Interviewer: The target is an NlpC/P60 family protein from an unclassified Roseivivax, possibly just one domain of it: MQWSDEWIGLRYAEGARGPHAFDCLGLFIALQKARHGREIPDPACSIQQAVRRRVVAGMKASGDWLPVDRPEAGDALLFRVGRHAVHVGYCLGPRLMLHTEREGPGSVIEDFTFEPWRARLNGVFRFNA

The starting design is a 79-residue minibinder: MIVEIESDDKTFELDTDKKTLKFDGEEYKVDKDKSRIVKSKDYGEPRMILFVKDPNGLNIAFRFPYVLVDKEVLEKLLK

This is the structural model for those sequences.
Amino acid sequence: MQWSDEWIGLRYAEGARGPHAFDCLGLFIALQKARHGREIPDPACSIQQAVRRRVVAGMKASGDWLPVDRPEAGDALLFRVGRHAVHVGYCLGPRLMLHTEREGPGSVIEDFTFEPWRARLNGVFRFNA
Amino acid sequence: MIVEIESDDKTFELDTDKKTLKFDGEEYKVDKDKSRIVKSKDYGEPRMILFVKDPNGLNIAFRFPYVLVDKEVLEKLLK
């Protein structure tokens, strides 16, 4: 019924880009491609913390992804976890994201205005091309 | 049985007979077969994850610290 149903419950694996498993960035990239036909450059590197930072930097530097104040469906939700880790969610609306995390329940839709995501939210970016 | 849960300064109402969760004026139907306890090395304490459907049929998860819900309540909810 909902298009998001096929994206829920997918297995987490660090560095995975689908179709059978994803990490947080991999799921975000796949959703952008599937839902919007957008291509996000994805460096071939085994250190995923560095990949996530570079992908985010590239998105900002391209001028195609602009910071916004209020989340809307399709936006990138950027989170800081601890001092160094970056996490990415695919925005579904003002409160909801579709994302996956290491040691989590697989891919899920969650309310990012709840903890721990509320305190971790570090930016919202919208595609403008 | 109707149980109130407070988490993150928000109040939820869990009905174990109807398998529903009320929050912020909306009622969600609980998927007893998917809802479960999740342990994470990164967080140190277990979480209860309730998989629910909102009134439009969207599948959503709410997570709570496990200690907020009695074992008997969980058993009745997930039975």

What does the site look like?

Designer: The target offers strand residues L96, V108 and I109, with P105 and F114 in loops. Among these nonpolar groups lie acidic ones, including D5, E101, E103, E110 and E115. Every structure and outcome here is computed rather than measured, with effects judged by comparing predicted interfaces. Each candidate is built on and compared with the best design so far, the baseline.

Interviewer: Binder L58, in strand 7, rests against target Q2 and I109. What does L58A do?

Designer: The calculation strongly disfavors it, and the binder can no longer be placed reliably on the target. Alanine probably leaves too little side chain to cover this patch.

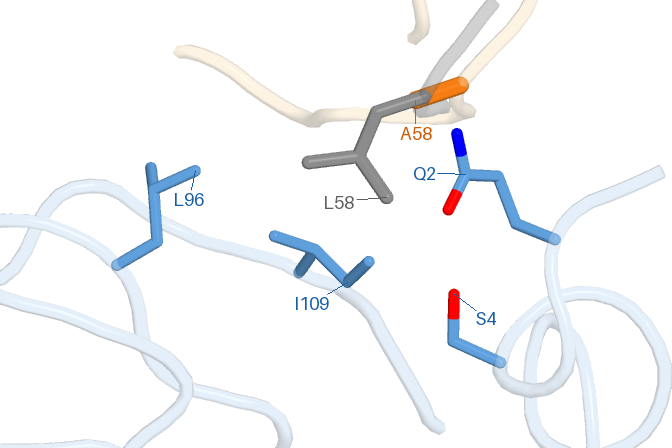
L58A beside target Q2, S4, L96 and I109, with the old side chain gray, the new one orange and target residues blue. Here and below, any dashes link polar atoms that lie close in one sampled model; some don't hold up in repeat predictions, and the text doesn't count them.

Interviewer: Binder E4, in strand 1, has no consistent contact with the target. What about E4I?

Designer: The calculation is indifferent, so the baseline stays. Isoleucine finds no lasting partner either, which may be why trading a charge for a hydrophobic group matters so little.

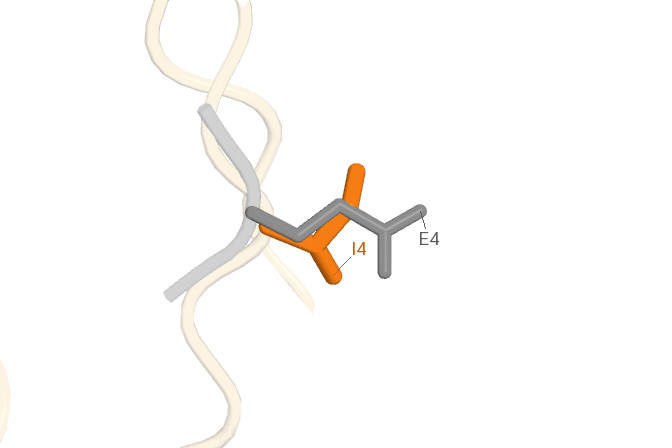
E4I, with no target residue near enough to draw.

Interviewer: Binder loop residue D8 touches target E115 and hydrogen-bonds to its backbone. How does D8N fare?

Designer: It is favored and becomes the baseline. Asparagine keeps the hydrogen bond and lies against target F114, while binder K41 gains a salt bridge to target E103. Removing a negative charge beside a glutamate is a plausible benefit.

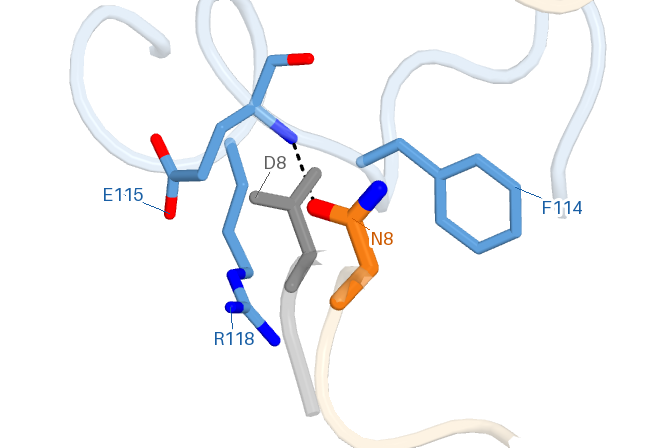
D8N with target F114, E115 and R118.

Interviewer: Take N8E, Y43L and R63Y together. Besides those N8 contacts, binder loop residue Y43 touches target P116, and R63 in strand 7 forms salt bridges with target E101 and E110.

Designer: This candidate is heavily disfavored. E8 gains a salt bridge to target R118 but puts negative charge beside E115. L43 meets target P116, W117 and R120, while Y63 merely leans on E110. Losing the arginine's salt bridges may be costly, though the mutations cannot be judged separately.

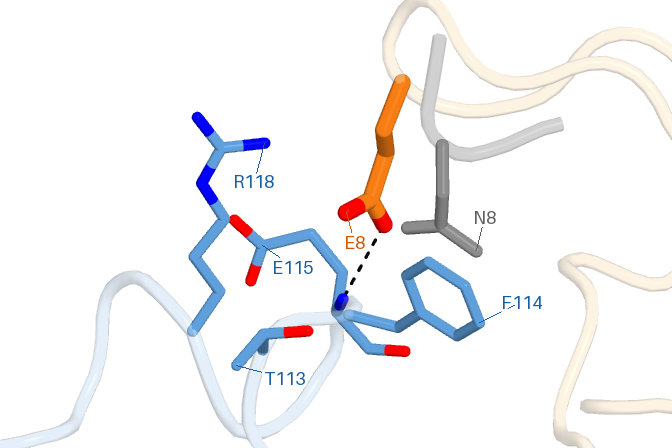
N8E with target T113, F114, E115 and R118.

Interviewer: Binder N56, in a loop, makes a backbone hydrogen bond to target Q2. What happens with N56I?

Designer: The calculation disfavors it. That bond survives, although the salt bridge from binder K41 to target E103 disappears. The local contacts don't explain the result; perhaps a beta-branched residue suits this loop poorly.

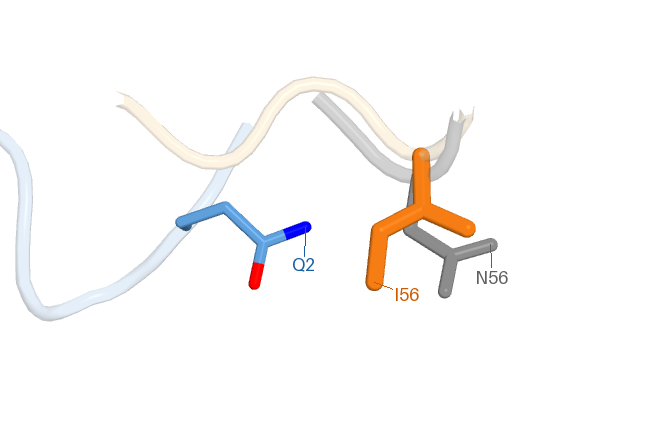
N56I beside target Q2.

Interviewer: In strand 7, binder N59 hydrogen-bonds to target D5. And N59R?

Designer: It comes out about level and is not kept. Arginine forms a salt bridge with D5 and touches target I8. Those gains may be offset by the cost of immobilizing a long, flexible side chain.

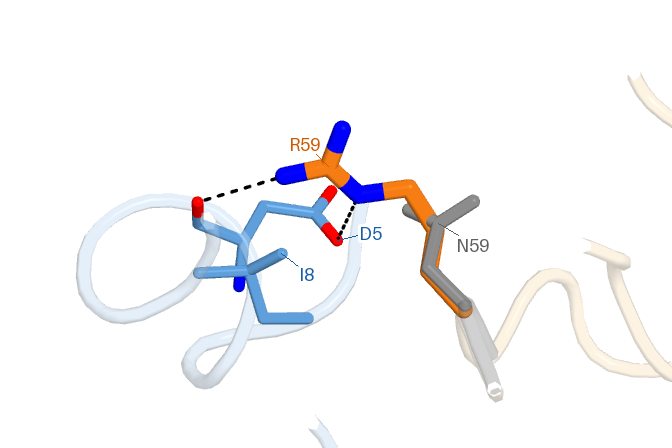
N59R with target D5 and I8.

Interviewer: What about R36Y, K41P and N59H? Binder R36 in strand 5 grazes target P105, loop residue K41 pairs with target E103, and N59 has its bond to D5.

Designer: Together they are strongly disfavored. Y36 still only grazes P105, P41 loses the salt bridge, and H59 just brushes target D5 and I109. The lost polar contacts could be responsible, as could proline's constraint on the loop.

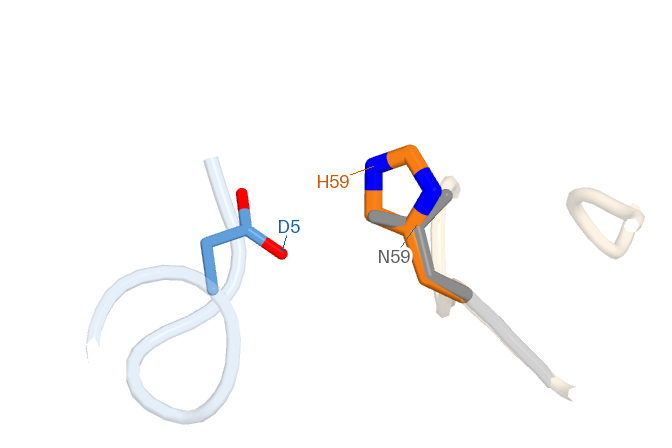
N59H beside target D5.

Interviewer: Binder F51, in strand 6, covers target P105 and V108. How does F51V compare?

Designer: It is disfavored by a wide margin. Valine scarcely reaches V108, and binder I60 loses contact with target I109. The large ring seems to span a nonpolar surface that valine cannot.

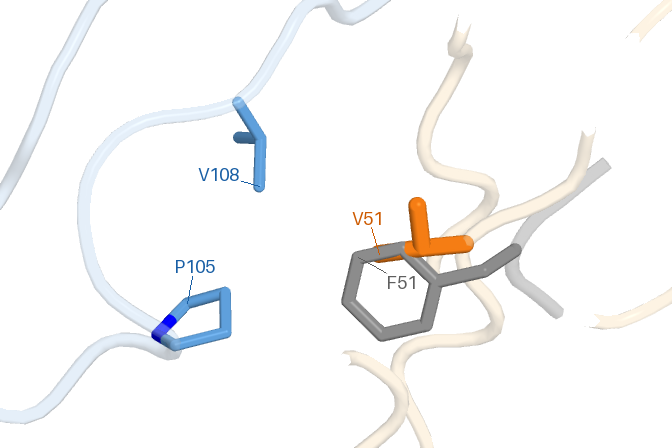
F51V with target P105 and V108.

Interviewer: Suppose F12V, R36H and F51Y come together. Binder F12 in strand 2 meets target F114, R36 skims P105, and F51 covers P105 and V108.

Designer: The calculation strongly disfavors the combination and settles on no dependable complex. Shrinking F12 or adding a hydroxyl at a nonpolar contact could each hurt, but no single mutation can be blamed.

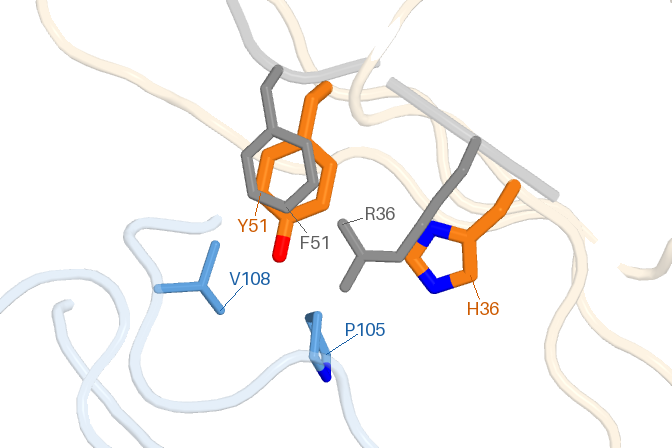
F51Y and R36H with target P105 and V108.

Interviewer: What does F12M do by itself, at that contact with target F114?

Designer: It is sharply disfavored. Methionine still touches F114, while binder K41 loses its salt bridge to target E103. I infer that a flat, rigid ring fits against F114 better than a flexible chain does.

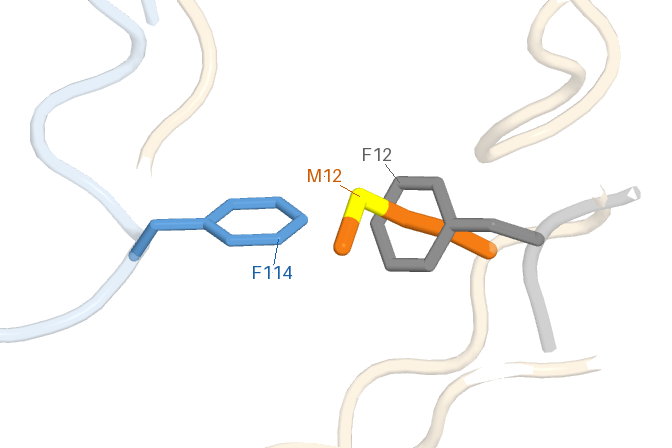
F12M beside target F114.

Interviewer: And R36K, where the binder's arginine lightly touches target P105?

Designer: There is little difference, and the baseline stands. Lysine makes the same glancing contact, so the two long, positive side chains look interchangeable here, even though binder D9 loses a salt bridge to target R118.

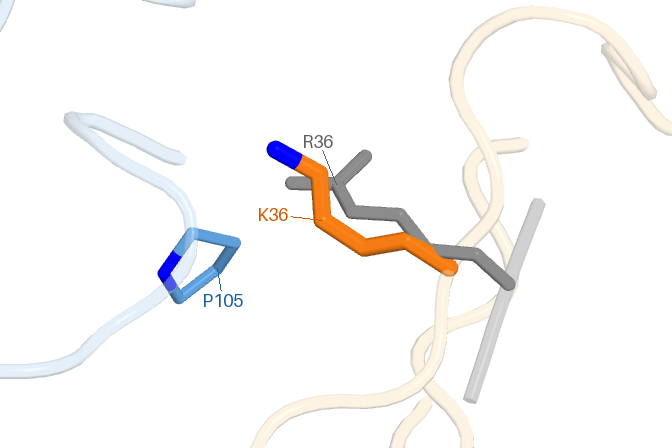
R36K beside target P105.

Interviewer: Back at binder L58, against target Q2 and I109, what does L58R give?

Designer: A strongly disfavored candidate. Arginine reaches target L96 and I109, but the Q2 contact goes, as do those of binder K10 with F114 and K41 with E103. A charged group is probably a poor match for these hydrophobic neighbors.

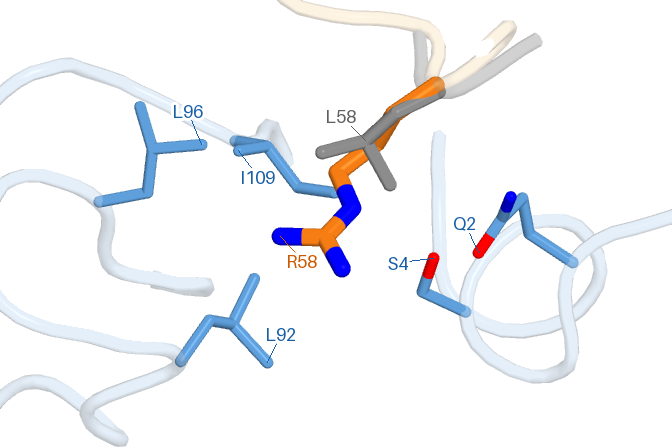
L58R with target Q2, S4, L92, L96 and I109.

Interviewer: And L58N, replacing the same leucine?

Designer: The calculation disfavors that heavily too. Asparagine loses target I109 and hardly meets Q2. Since it is close to leucine in shape, the position appears to need nonpolar character as well as bulk.

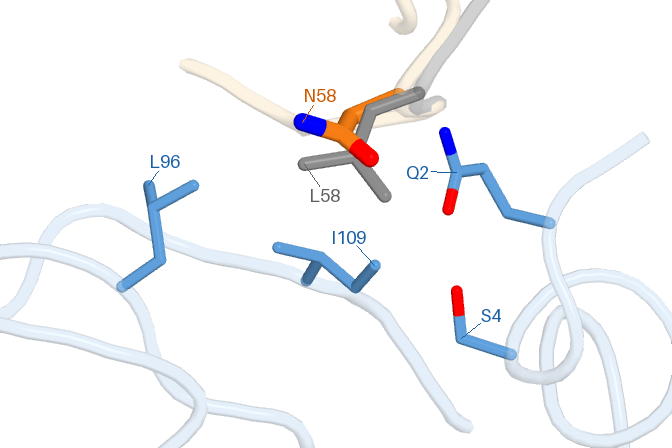
L58N with target Q2, S4, L96 and I109.

Interviewer: Binder I49, in strand 6, sits against target P105. What about I49F?

Designer: The calculation favors it, and it joins D8N in the baseline. Phenylalanine stays on P105, binder R36 now presses against that proline and hydrogen-bonds to its backbone, and binder V38 meets target G104. The larger ring may seat this target loop more snugly, outweighing the salt bridges lost by binder D9 and K41.

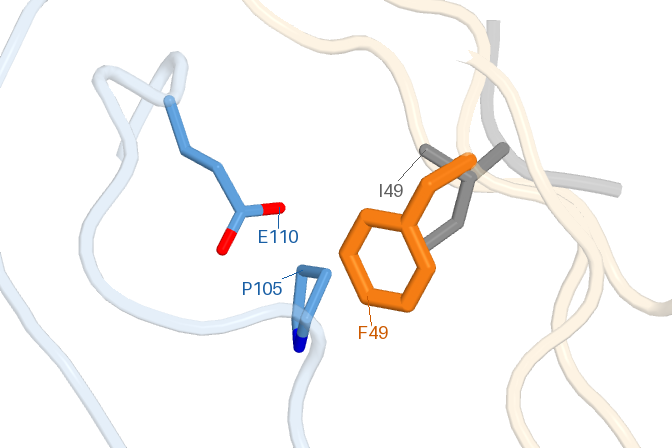
I49F with target P105 and E110.

Interviewer: Consider K39R, L58I and R63G. Binder loop residue K39 brushes target E103, and L58 touches Q2 and I109. R63 pairs with target E101 and E110 and also lies along P116 and W117.

Designer: That set is disfavored. R39 has no stable partner, I58 keeps leucine's contacts, and G63 retains only a faint touch on E110. Removing the arginine side chain is the likeliest cause, though it isn't isolated here.

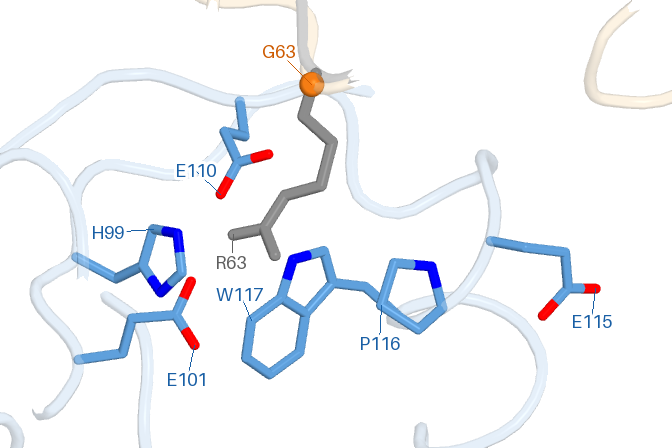
R63G with target H99, E101, E110, E115, P116 and W117.

Interviewer: How about K10N, V38T and A61G? Binder K10 in strand 2 grazes target F114, and V38 in strand 5 touches G104 and P105. A61 in strand 7 meets target V108 and shares a backbone hydrogen bond with I109.

Designer: The calculation disfavors them as a group. N10 still grazes F114, T38 keeps only P105, and G61 holds the backbone bond but loses V108. Small packing losses may add up, and glycine could loosen the strand.

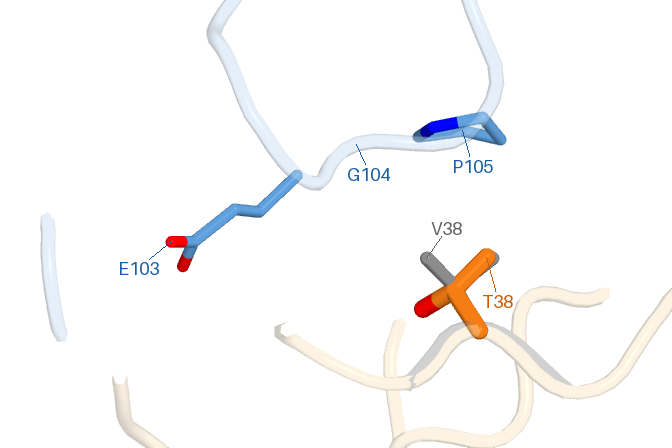
V38T with target E103, G104 and P105.

Interviewer: What happens with R36M, N59I and I60M? Binder R36 touches target P105 and bonds to its backbone. In strand 7, N59 bonds to target D5 and I60 rests on I109.

Designer: This candidate is favored, and all three mutations enter the baseline. M36 lies against target P105, I59 against I8, and M60 against both L96 and I109. Broader nonpolar contact seems to repay the lost hydrogen bonds, but each mutation's share is unknown.

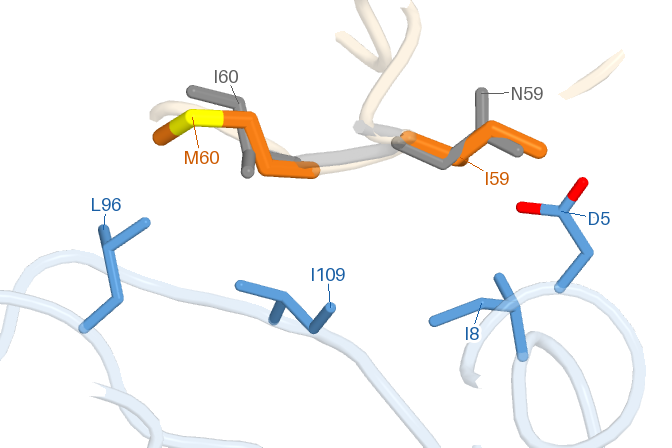
N59I and I60M with target D5, I8, L96 and I109.

Interviewer: Binder F23, in strand 3, contacts target F114. What does F23W change?

Designer: It is neither favored nor disfavored, so phenylalanine stays. Tryptophan keeps the F114 contact and adds no other, suggesting there is room for a larger ring but little use for it.

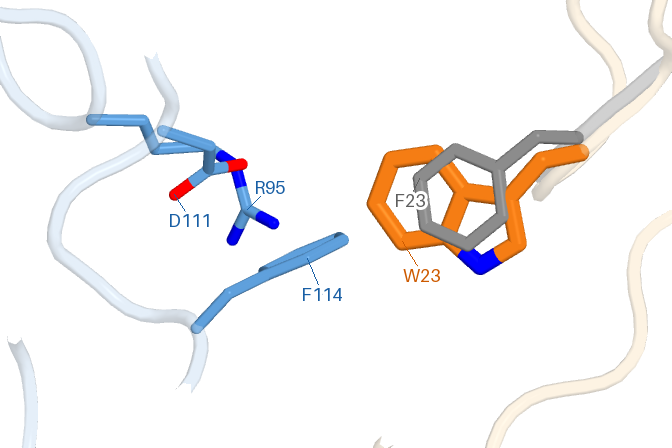
F23W with target R95, D111 and F114.

Interviewer: And R63L alone? The binder's arginine still bridges target E101 and E110 and touches P116 and W117.

Designer: The calculation strongly disfavors it, leaving no trustworthy placement from which to read contacts. Leucine cannot pair with the glutamates, which supports a need for positive charge here, consistent with the candidates carrying tyrosine or glycine.

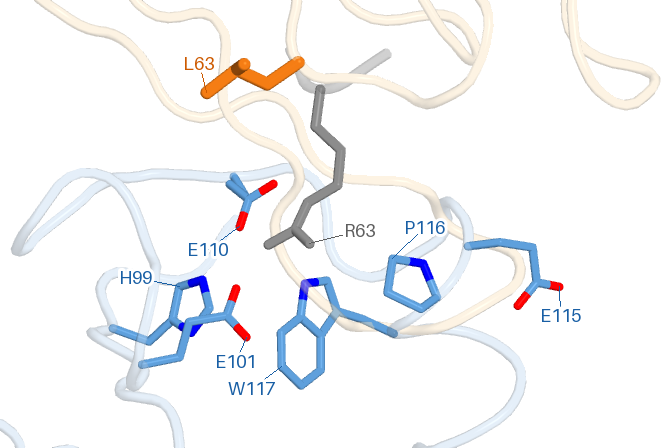
R63L laid onto the earlier design's pose, with target H99, E101, E110, E115, P116 and W117.

Interviewer: Which design comes out best overall?

Designer: The one carrying D8N, R36M, I49F, N59I and I60M. It is strongly favored over the start, and its interface is predicted with confidence, although real binding is unknown. Its sequence is: MIVEIESNDKTFELDTDKKTLKFDGEEYKVDKDKSMIVKSKDYGEPRMFLFVKDPNGLIMAFRFPYVLVDKEVLEKLLK

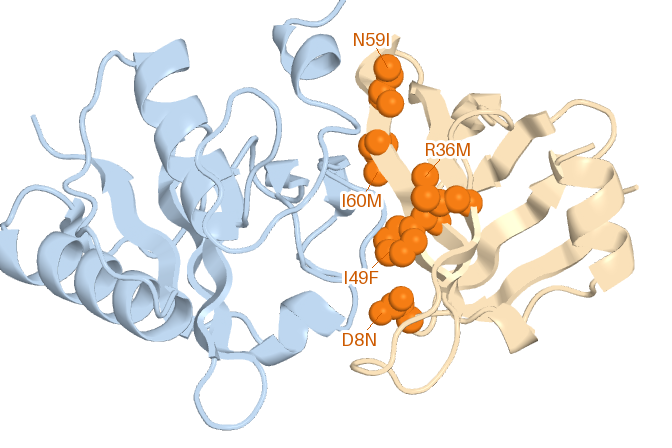
The final complex, with the target pale blue, the binder pale orange and side chains that differ from the start as orange spheres.

Interviewer: So what does this target want from a binder?

Designer: The predictions favor an interface built on binder strand 7. A61 pairs its backbone with target I109, position 58 needs a sizable nonpolar side chain such as leucine, and R63 supplies a long, positive one for target E101 and E110.

They also favor aromatic rings at binder 49 and 51, over the target's P105 and V108 patch, and at 12 against target F114, where position 23 accepts either phenylalanine or tryptophan. Neutral asparagine is preferred to aspartate at binder 8, beside target E115. Hydrophobic residues at binder 36, 59 and 60 are favored as a set.

The predictions argue against a small, polar or charged residue at 58, giving up the rings at 12 or 51, removing the charge at 63, and isoleucine at loop position 56. An extra salt bridge is no guarantee of better predicted binding, and close nonpolar fit around the existing R63 salt bridges appears to count for more.